User: A phenylalanine sits in a long loop of the bifunctional protein PyrR from Pseudomonas savastanoi pv. phaseolicola, within the site covered by a 78-residue minibinder. What does that site want from a binder?

Target: MSLPDPAELIRQMATDLNAHLSKRGISDPRFIGIRTGGVWVAQALLKALNNPAPLGTLDVSFYRDDFSQNGLHPQVRPSDLPFEIEGQHLVLIDDVLMSGRTVRAALNELFDYGRPASVTLVCLLDLDAGELPIRPNVVGATLSLAPDERIKLSGPEPLALELQDLSTAL

Starting binder: HKLTFKEKQYARQARKYVEQAPRFLRKLEKLLANGTYTNSQIEYVHSYLTEILEFFPDVKDAQDLMAEFKEIIAKYLN

Folding the sequences together gives this model.
Amino acid sequence: MSLPDPAELIRQMATDLNAHLSKRGISDPRFIGIRTGGVWVAQALLKALNNPAPLGTLDVSFYRDDFSQNGLHPQVRPSDLPFEIEGQHLVLIDDVLMSGRTVRAALNELFDYGRPASVTLVCLLDLDAGELPIRPNVVGATLSLAPDERIKLSGPEPLALELQDLSTAL
Amino acid sequence: HKLTFKEKQYARQARKYVEQAPRFLRKLEKLLANGTYTNSQIEYVHSYLTEILEFFPDVKDAQDLMAEFKEIIAKYLN
Repeated sequence: MSLPDPAELIRQMATDLNAHLSKRGISDPRFIGIRTGGVWVAQALLKALNNPAPLGTLDVSFYRDDFSQNGLHPQVRPSDLPFEIEGQHLVLIDDVLMSGRTVRAALNELFDYGRPASVTLVCLLDLDAGELPIRPNVVGATLSLAPDERIKLSGPEPLALELQDLSTAL
Repeated sequence: HKLTFKEKQYARQARKYVEQAPRFLRKLEKLLANGTYTNSQIEYVHSYLTEILEFFPDVKDAQDLMAEFKEIIAKYLN
């Protein structure tokens, strides 16, 4: 089956997010993307919403240890939140929700700065493989992958999904 | 006076990166001592510390970590 088009998904997500926020009376949310793919999705989503709001970015790479992997350069891209967190309605955006651990790490980071009034979780893809009770409020598509399959978002221009078969990738 | 949100953010982010760096230094030092290191591992740690200093140039602990990295390299690779 062919993979969905991120641009089309994001247009539908913009509609769904507006509906979600409207139902809850949220008129001035603060947008935050999880680096790196979540930031790309968030940028495209804000464009689809025609919303000039500033975008916060979060780095949660502290939970990775890729020191032993040859040829990798670490990226120190500190979180950048152009707004306070306390009392705000947040829209937290990730590209692919798998186990839920990345979102949990992002929530930990945000709550260090203050207590938001709410957090709306938006993801481009939900793999429904969660080990945690973390489900998106707005989702582009839900996919089921075989155990040897992984999916990756490339970008920022163009945004594209690539399916990888780990059984052939050594 | 009081720290602004941006100043609090700067301090918290600096602390998180600086607290992780000793783990990488200790791993690299063991590899150097055993002779089992790769150039990629050395470059990883150097790049990590360099990028931390690019974002947090006035943080003493970050400066001290780079100095420690250089001492470790000189000790084993002189």

Reply: Every structure and binding effect here is predicted; none is measured. Each candidate is compared with the parent sequence, meaning the best design so far, and swaps always refer to the binder.

User: In what direction, if any, would K16I/V45F move binding?

Reply: Downward, by prediction. On the binder's first helix, Ile16 still touches target Phe62 but cannot make lysine's salt bridge to target Glu109. On the second, Phe45 meets target Phe67 as valine does, while binder Lys27 and Leu31 lose touch with that ring. Lost charge pairing or crowding could be responsible, and neither swap is kept.

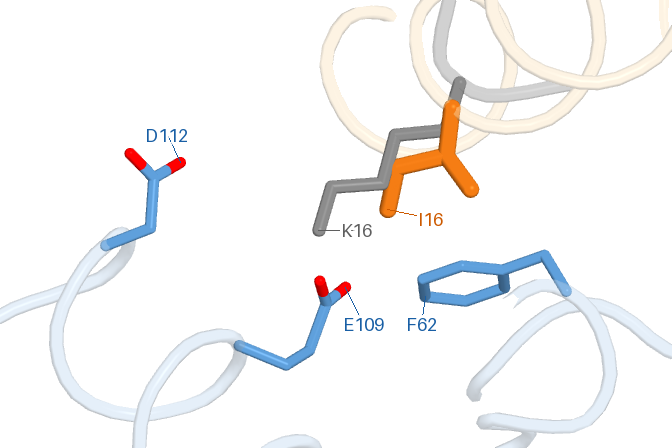
K16I near Phe62, Glu109 and Asp112, with the old side chain gray, the new one orange and target residues blue. Each close-up shows one of several predicted models, with close polar atoms joined by dashes; the description keeps to bonds found in a majority of the models.

User: Does binding get worse or better with Q9V?

Reply: Better, the predictions say. Gln9, in the first helix, lies against target Asp80, Leu81 and Tyr113 and hydrogen-bonds to the Leu81 backbone. Valine keeps only Tyr113. A compact nonpolar group may suit that aromatic neighbor, though the contacts alone don't explain the gain. Q9V enters the parent sequence.

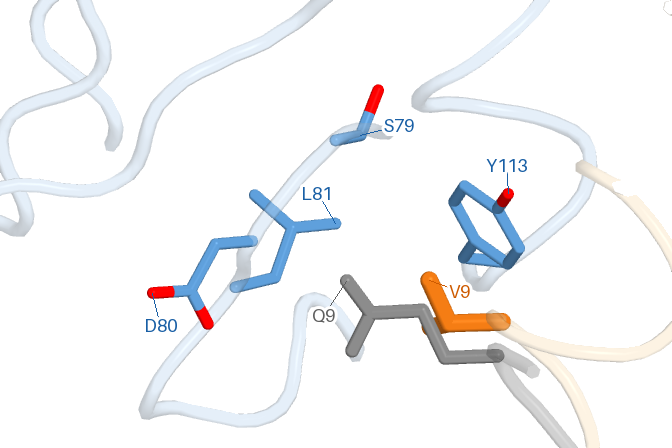
Q9V beside target Asp80, Leu81 and Tyr113.

User: Would F5R hurt how this binder sticks?

Reply: Yes, it's predicted to hurt badly. Phe5, early in the first helix, nestles among target Leu81, Phe83, Glu84, Ile85 and Tyr113. With arginine, the binder cannot be placed reliably. This largely greasy patch presumably needs a hydrophobic partner, and Phe5 stays.

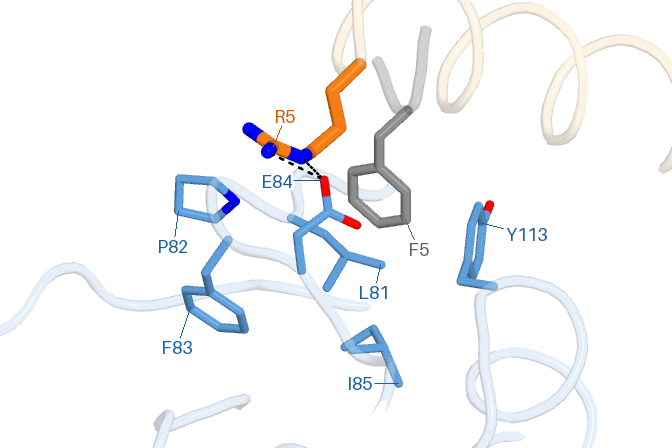
F5R among target Leu81, Phe83, Ile85 and Tyr113.

User: Would trading the parent sequence for the Y17K candidate improve our hit?

Reply: No, a large setback is predicted. Tyr17, in the first helix, hydrogen-bonds to target Asp59 and rests against Phe62, Val76 and Pro78. Lysine forms a salt bridge with Asp59 and bonds to the target backbone, but loses Pro78, and binder Gln13 loses its bond to target Tyr113. The new polar links apparently cannot replace a broad ring, so tyrosine remains.

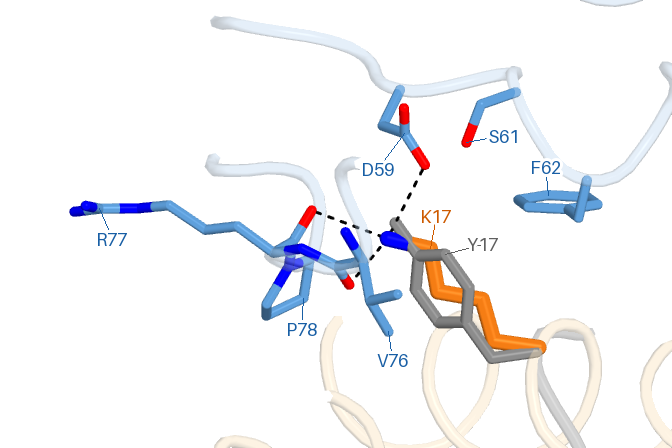
Y17K with target Asp59, Phe62, Val76 and Pro78.

User: Which way, if at all, would K27E/F55H move binding?

Reply: Upward, as modelled. In the second helix, His55 keeps phenylalanine's contact with target Val76 and Pro78 and adds a hydrogen bond to the Val76 backbone. In the first, Glu27 still touches target Phe67 but gives up lysine's salt bridge to target Asp65. The new bond may outweigh that loss, though the effects aren't separated. Both swaps carry forward.

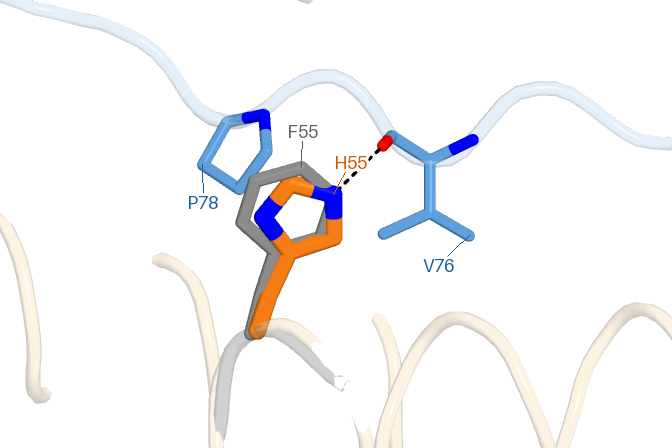
F55H against target Val76 and Pro78.

User: Is binding worse or better with R12H?

Reply: Most likely neither, by prediction. Arg12, on the first helix, forms salt bridges with target Glu109 and Asp112 and leans on Tyr113. Histidine touches the same residues and hydrogen-bonds to Glu109, which may compensate for the lost charge pairing. The parent sequence keeps arginine.

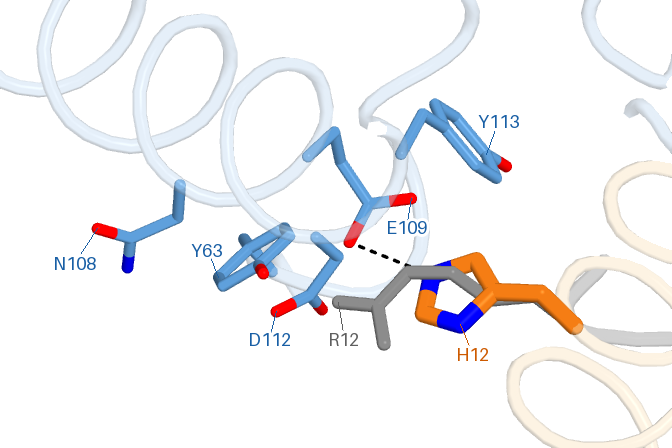
R12H facing target Glu109, Asp112 and Tyr113.

User: Would Q41E hurt the binder's hold?

Reply: Yes, it's predicted to hurt. Either side chain at this second-helix position touches target Phe67, but glutamate adds negative charge near an acidic loop, and binder Glu27 now sits close to target Asp66. Repulsion is a plausible cause. Gln41 stays.

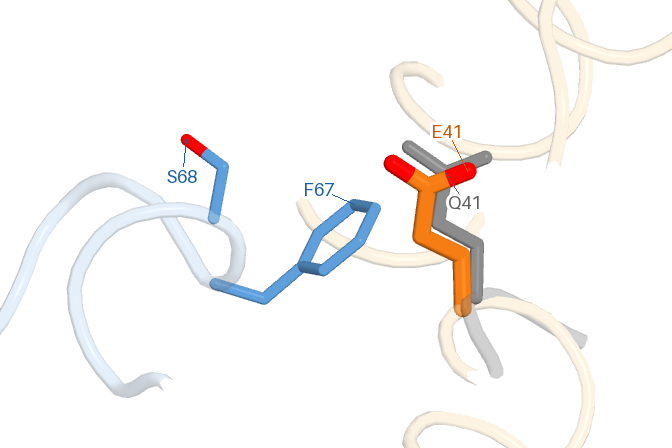
Q41E next to target Phe67 and Ser68.

User: Would moving to the E51Q candidate improve our hit?

Reply: Yes, a slight improvement is expected. Glu51, in the second helix, hydrogen-bonds to target His73 and the Val76 backbone. Glutamine keeps the Val76 bond and exchanges His73 for the backbone of target Pro74. An amide can donate hydrogen bonds as well as accept them, which probably suits exposed backbone. E51Q joins the parent sequence.

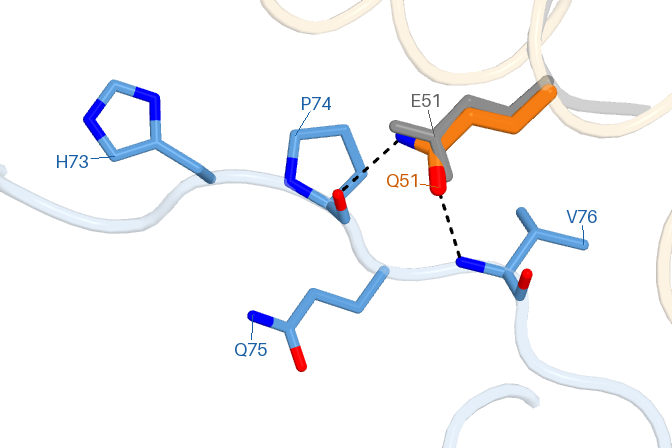
E51Q alongside target His73, Pro74 and Val76.

User: In what direction, if any, would K8R/R12H shift binding?

Reply: No direction; predicted binding stays put. Position 8, in the binder's first helix, only grazes target Tyr113 as either lysine or arginine. His12 again replaces the salt bridges with a hydrogen bond to target Glu109 while staying against Asp112 and Tyr113. Neither swap is adopted.

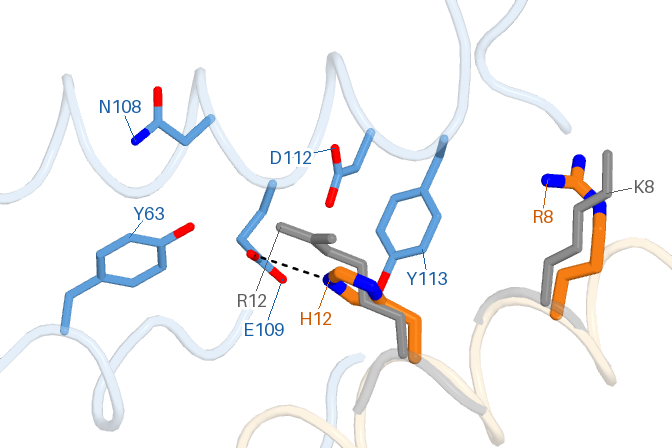
K8R/R12H near target Glu109, Asp112 and Tyr113.

User: Does Q13S make binding worse or better?

Reply: Worse, according to the predictions. Gln13 reaches from the first helix to target Pro78 and Ser79, hydrogen-bonding to Ser79, Glu109 and Tyr113. Serine scarcely brushes Pro78 and Ser79, and binder Arg12 loses its salt bridges too. Serine seems too short to span the gap, so glutamine stays.

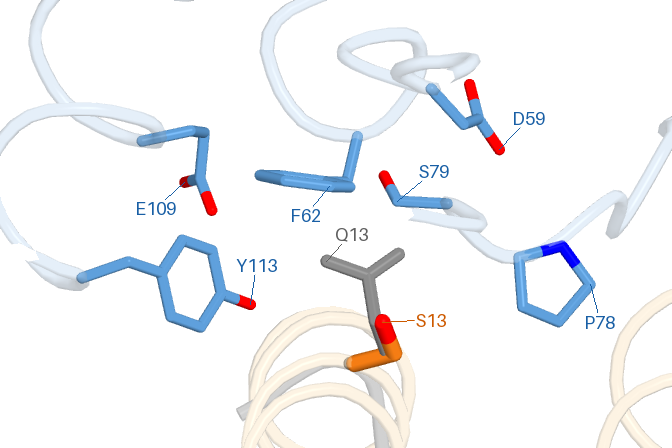
Q13S with target Pro78, Ser79, Glu109 and Tyr113.

User: Would R12H alone hurt, now that the parent sequence has Gln51?

Reply: No, no real effect is predicted. Histidine gives up arginine's salt bridges but bonds to target Glu109 and still covers Asp112 and Tyr113. Covering this spot with a polar group may matter more than carrying a charge. The parent sequence is unchanged.

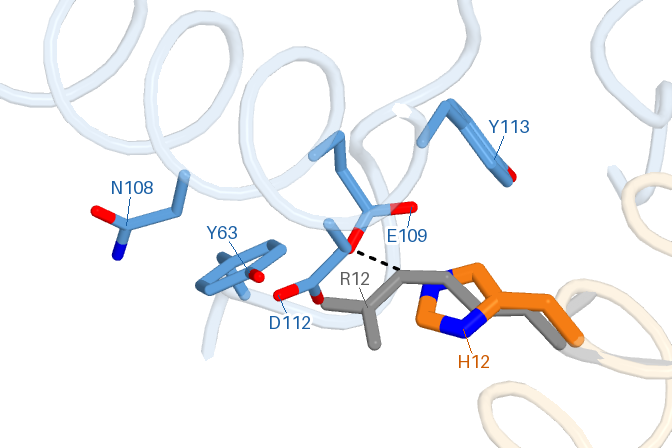
R12H beside target Glu109, Asp112 and Tyr113.

User: Would replacing the parent sequence with the Y17V/Q51Y candidate improve our hit?

Reply: No, a severe setback is predicted, with no dependable bound arrangement to inspect. Valine lacks the reach and hydroxyl that binder Tyr17 offers target Asp59, and Tyr51 puts a bulky ring where an amide bonds to the backbone of target Pro74 and Val76. Either or both could do the damage, and both are dropped.

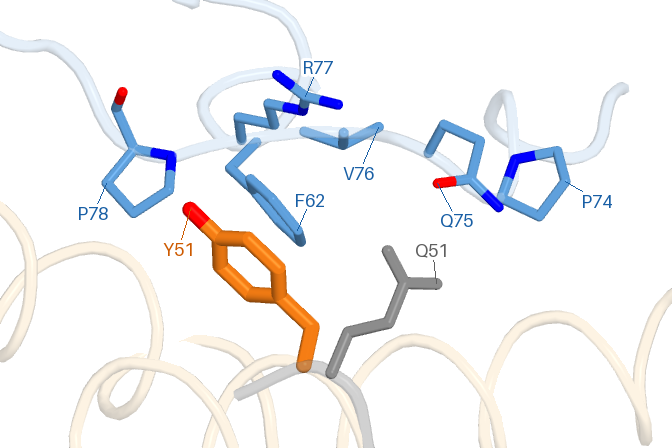
Q51Y near target Pro74, Val76 and Pro78.

User: Where, if anywhere, would K2P/R12H move binding?

Reply: Nowhere; it is computed to stay about level. Position 2 lies in a loop at the binder's start and makes no lasting target contact as lysine or proline. His12 makes its familiar exchange of salt bridges for a hydrogen bond to target Glu109. Neither swap carries forward.

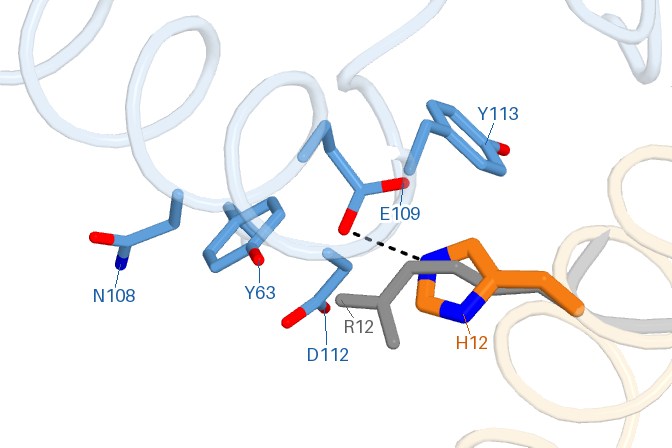
R12H with target Glu109, Asp112 and Tyr113.

User: Does binding get worse or better with Q13N?

Reply: Most likely neither, as modelled. Asparagine loses glutamine's bonds to the side chains of target Ser79, Glu109 and Tyr113, yet still fits against Pro78 and Ser79 and bonds to the Ser79 backbone. Serine at position 13 fails to hold those contacts, which suggests they are the important ones. Gln13 remains.

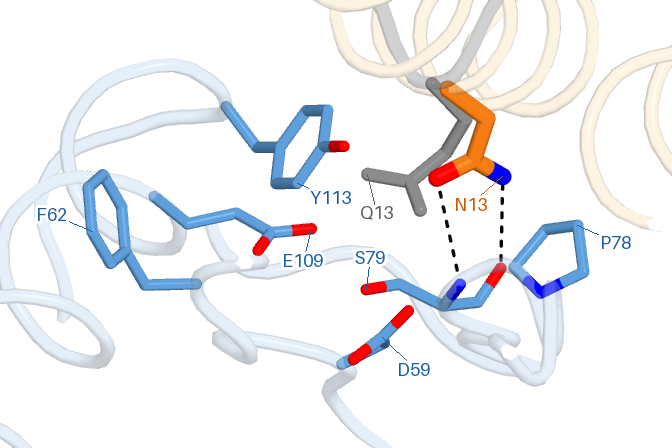
Q13N among target Pro78, Ser79, Glu109 and Tyr113.

User: Would R12H/E27K hurt how the binder sticks?

Reply: No, little effect is expected. His12 bonds to target Glu109 as before. Lys27 turns a like-charge encounter with target Asp65 into a salt bridge and keeps touching Phe67. That sounds favorable, so the contacts don't explain the flat result. Since R12H alone is neutral, position 27 seems to accept either charge. The parent sequence stands.

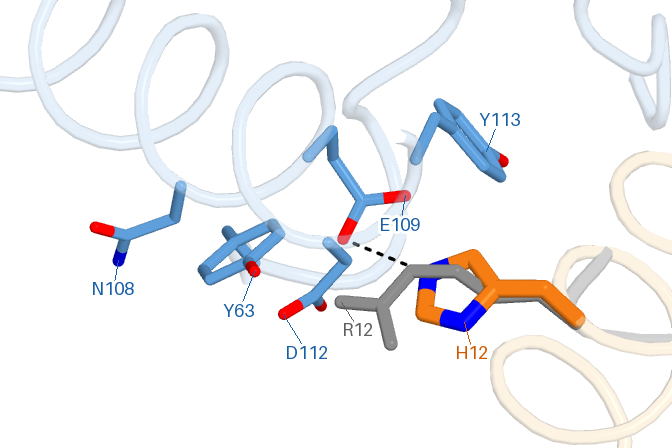
R12H opposite target Glu109, Asp112 and Tyr113.

User: Would switching to the Y44M candidate improve our hit?

Reply: No, it's a predicted setback. Tyr44, on the second helix, spans target Phe67, Leu72, His73 and Pro74. Methionine retains only His73 and Pro74, and binder Leu31 and Gln41 also come away from Phe67. The wide ring probably helps seat this loop against both helices, and tyrosine is kept.

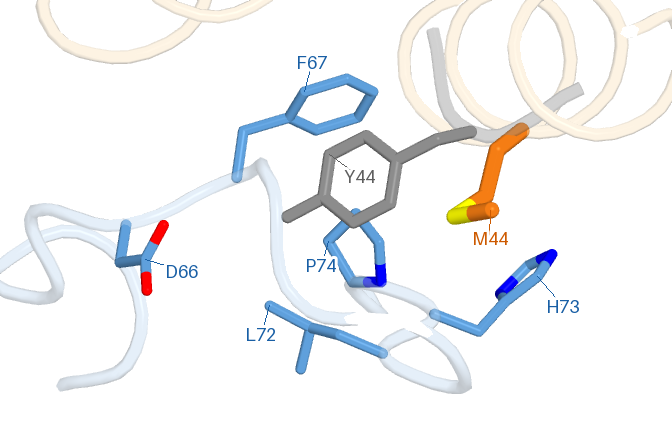
Y44M beside target Phe67, Leu72, His73 and Pro74.

User: Which design comes out best overall?

Reply: The one carrying Q9V/K27E/E51Q/F55H. It is predicted to bind far better than the starting binder, and its interface is modelled with confidence.

Final binder: HKLTFKEKVYARQARKYVEQAPRFLRELEKLLANGTYTNSQIEYVHSYLTQILEHFPDVKDAQDLMAEFKEIIAKYLN

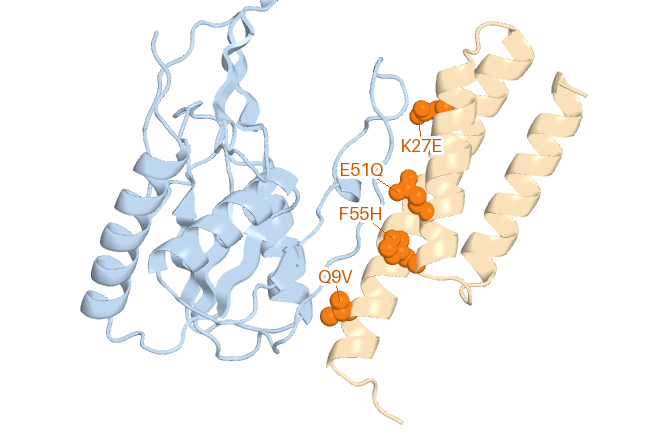
The whole final complex, with the target pale blue, the binder pale orange and the Q9V/K27E/E51Q/F55H side chains as orange spheres.

User: So what does this target want from a binder?

Reply: The predictions favor aromatic anchors: binder Phe5 in the hydrophobic patch around target Leu81 and Phe83, binder Tyr17 between target Asp59, Phe62 and Pro78, and binder Tyr44 across the target loop from Phe67 to Pro74. They also favor polar groups that reach target backbone, namely glutamine or asparagine at binder position 13 and, slightly, glutamine over glutamate at 51. Binder His55 fits that theme, although its gain comes paired with Glu27. Valine is preferred to glutamine at 9, while 12 accepts arginine or histidine and 27 appears to take either charge.

They argue against replacing the anchor rings with flexible or charged side chains, shrinking position 13 to serine, putting an acid at 41, or making the paired swaps K16I/V45F and Y17V/Q51Y. An added salt bridge is no assurance of better predicted binding here, especially when it costs a well-seated ring.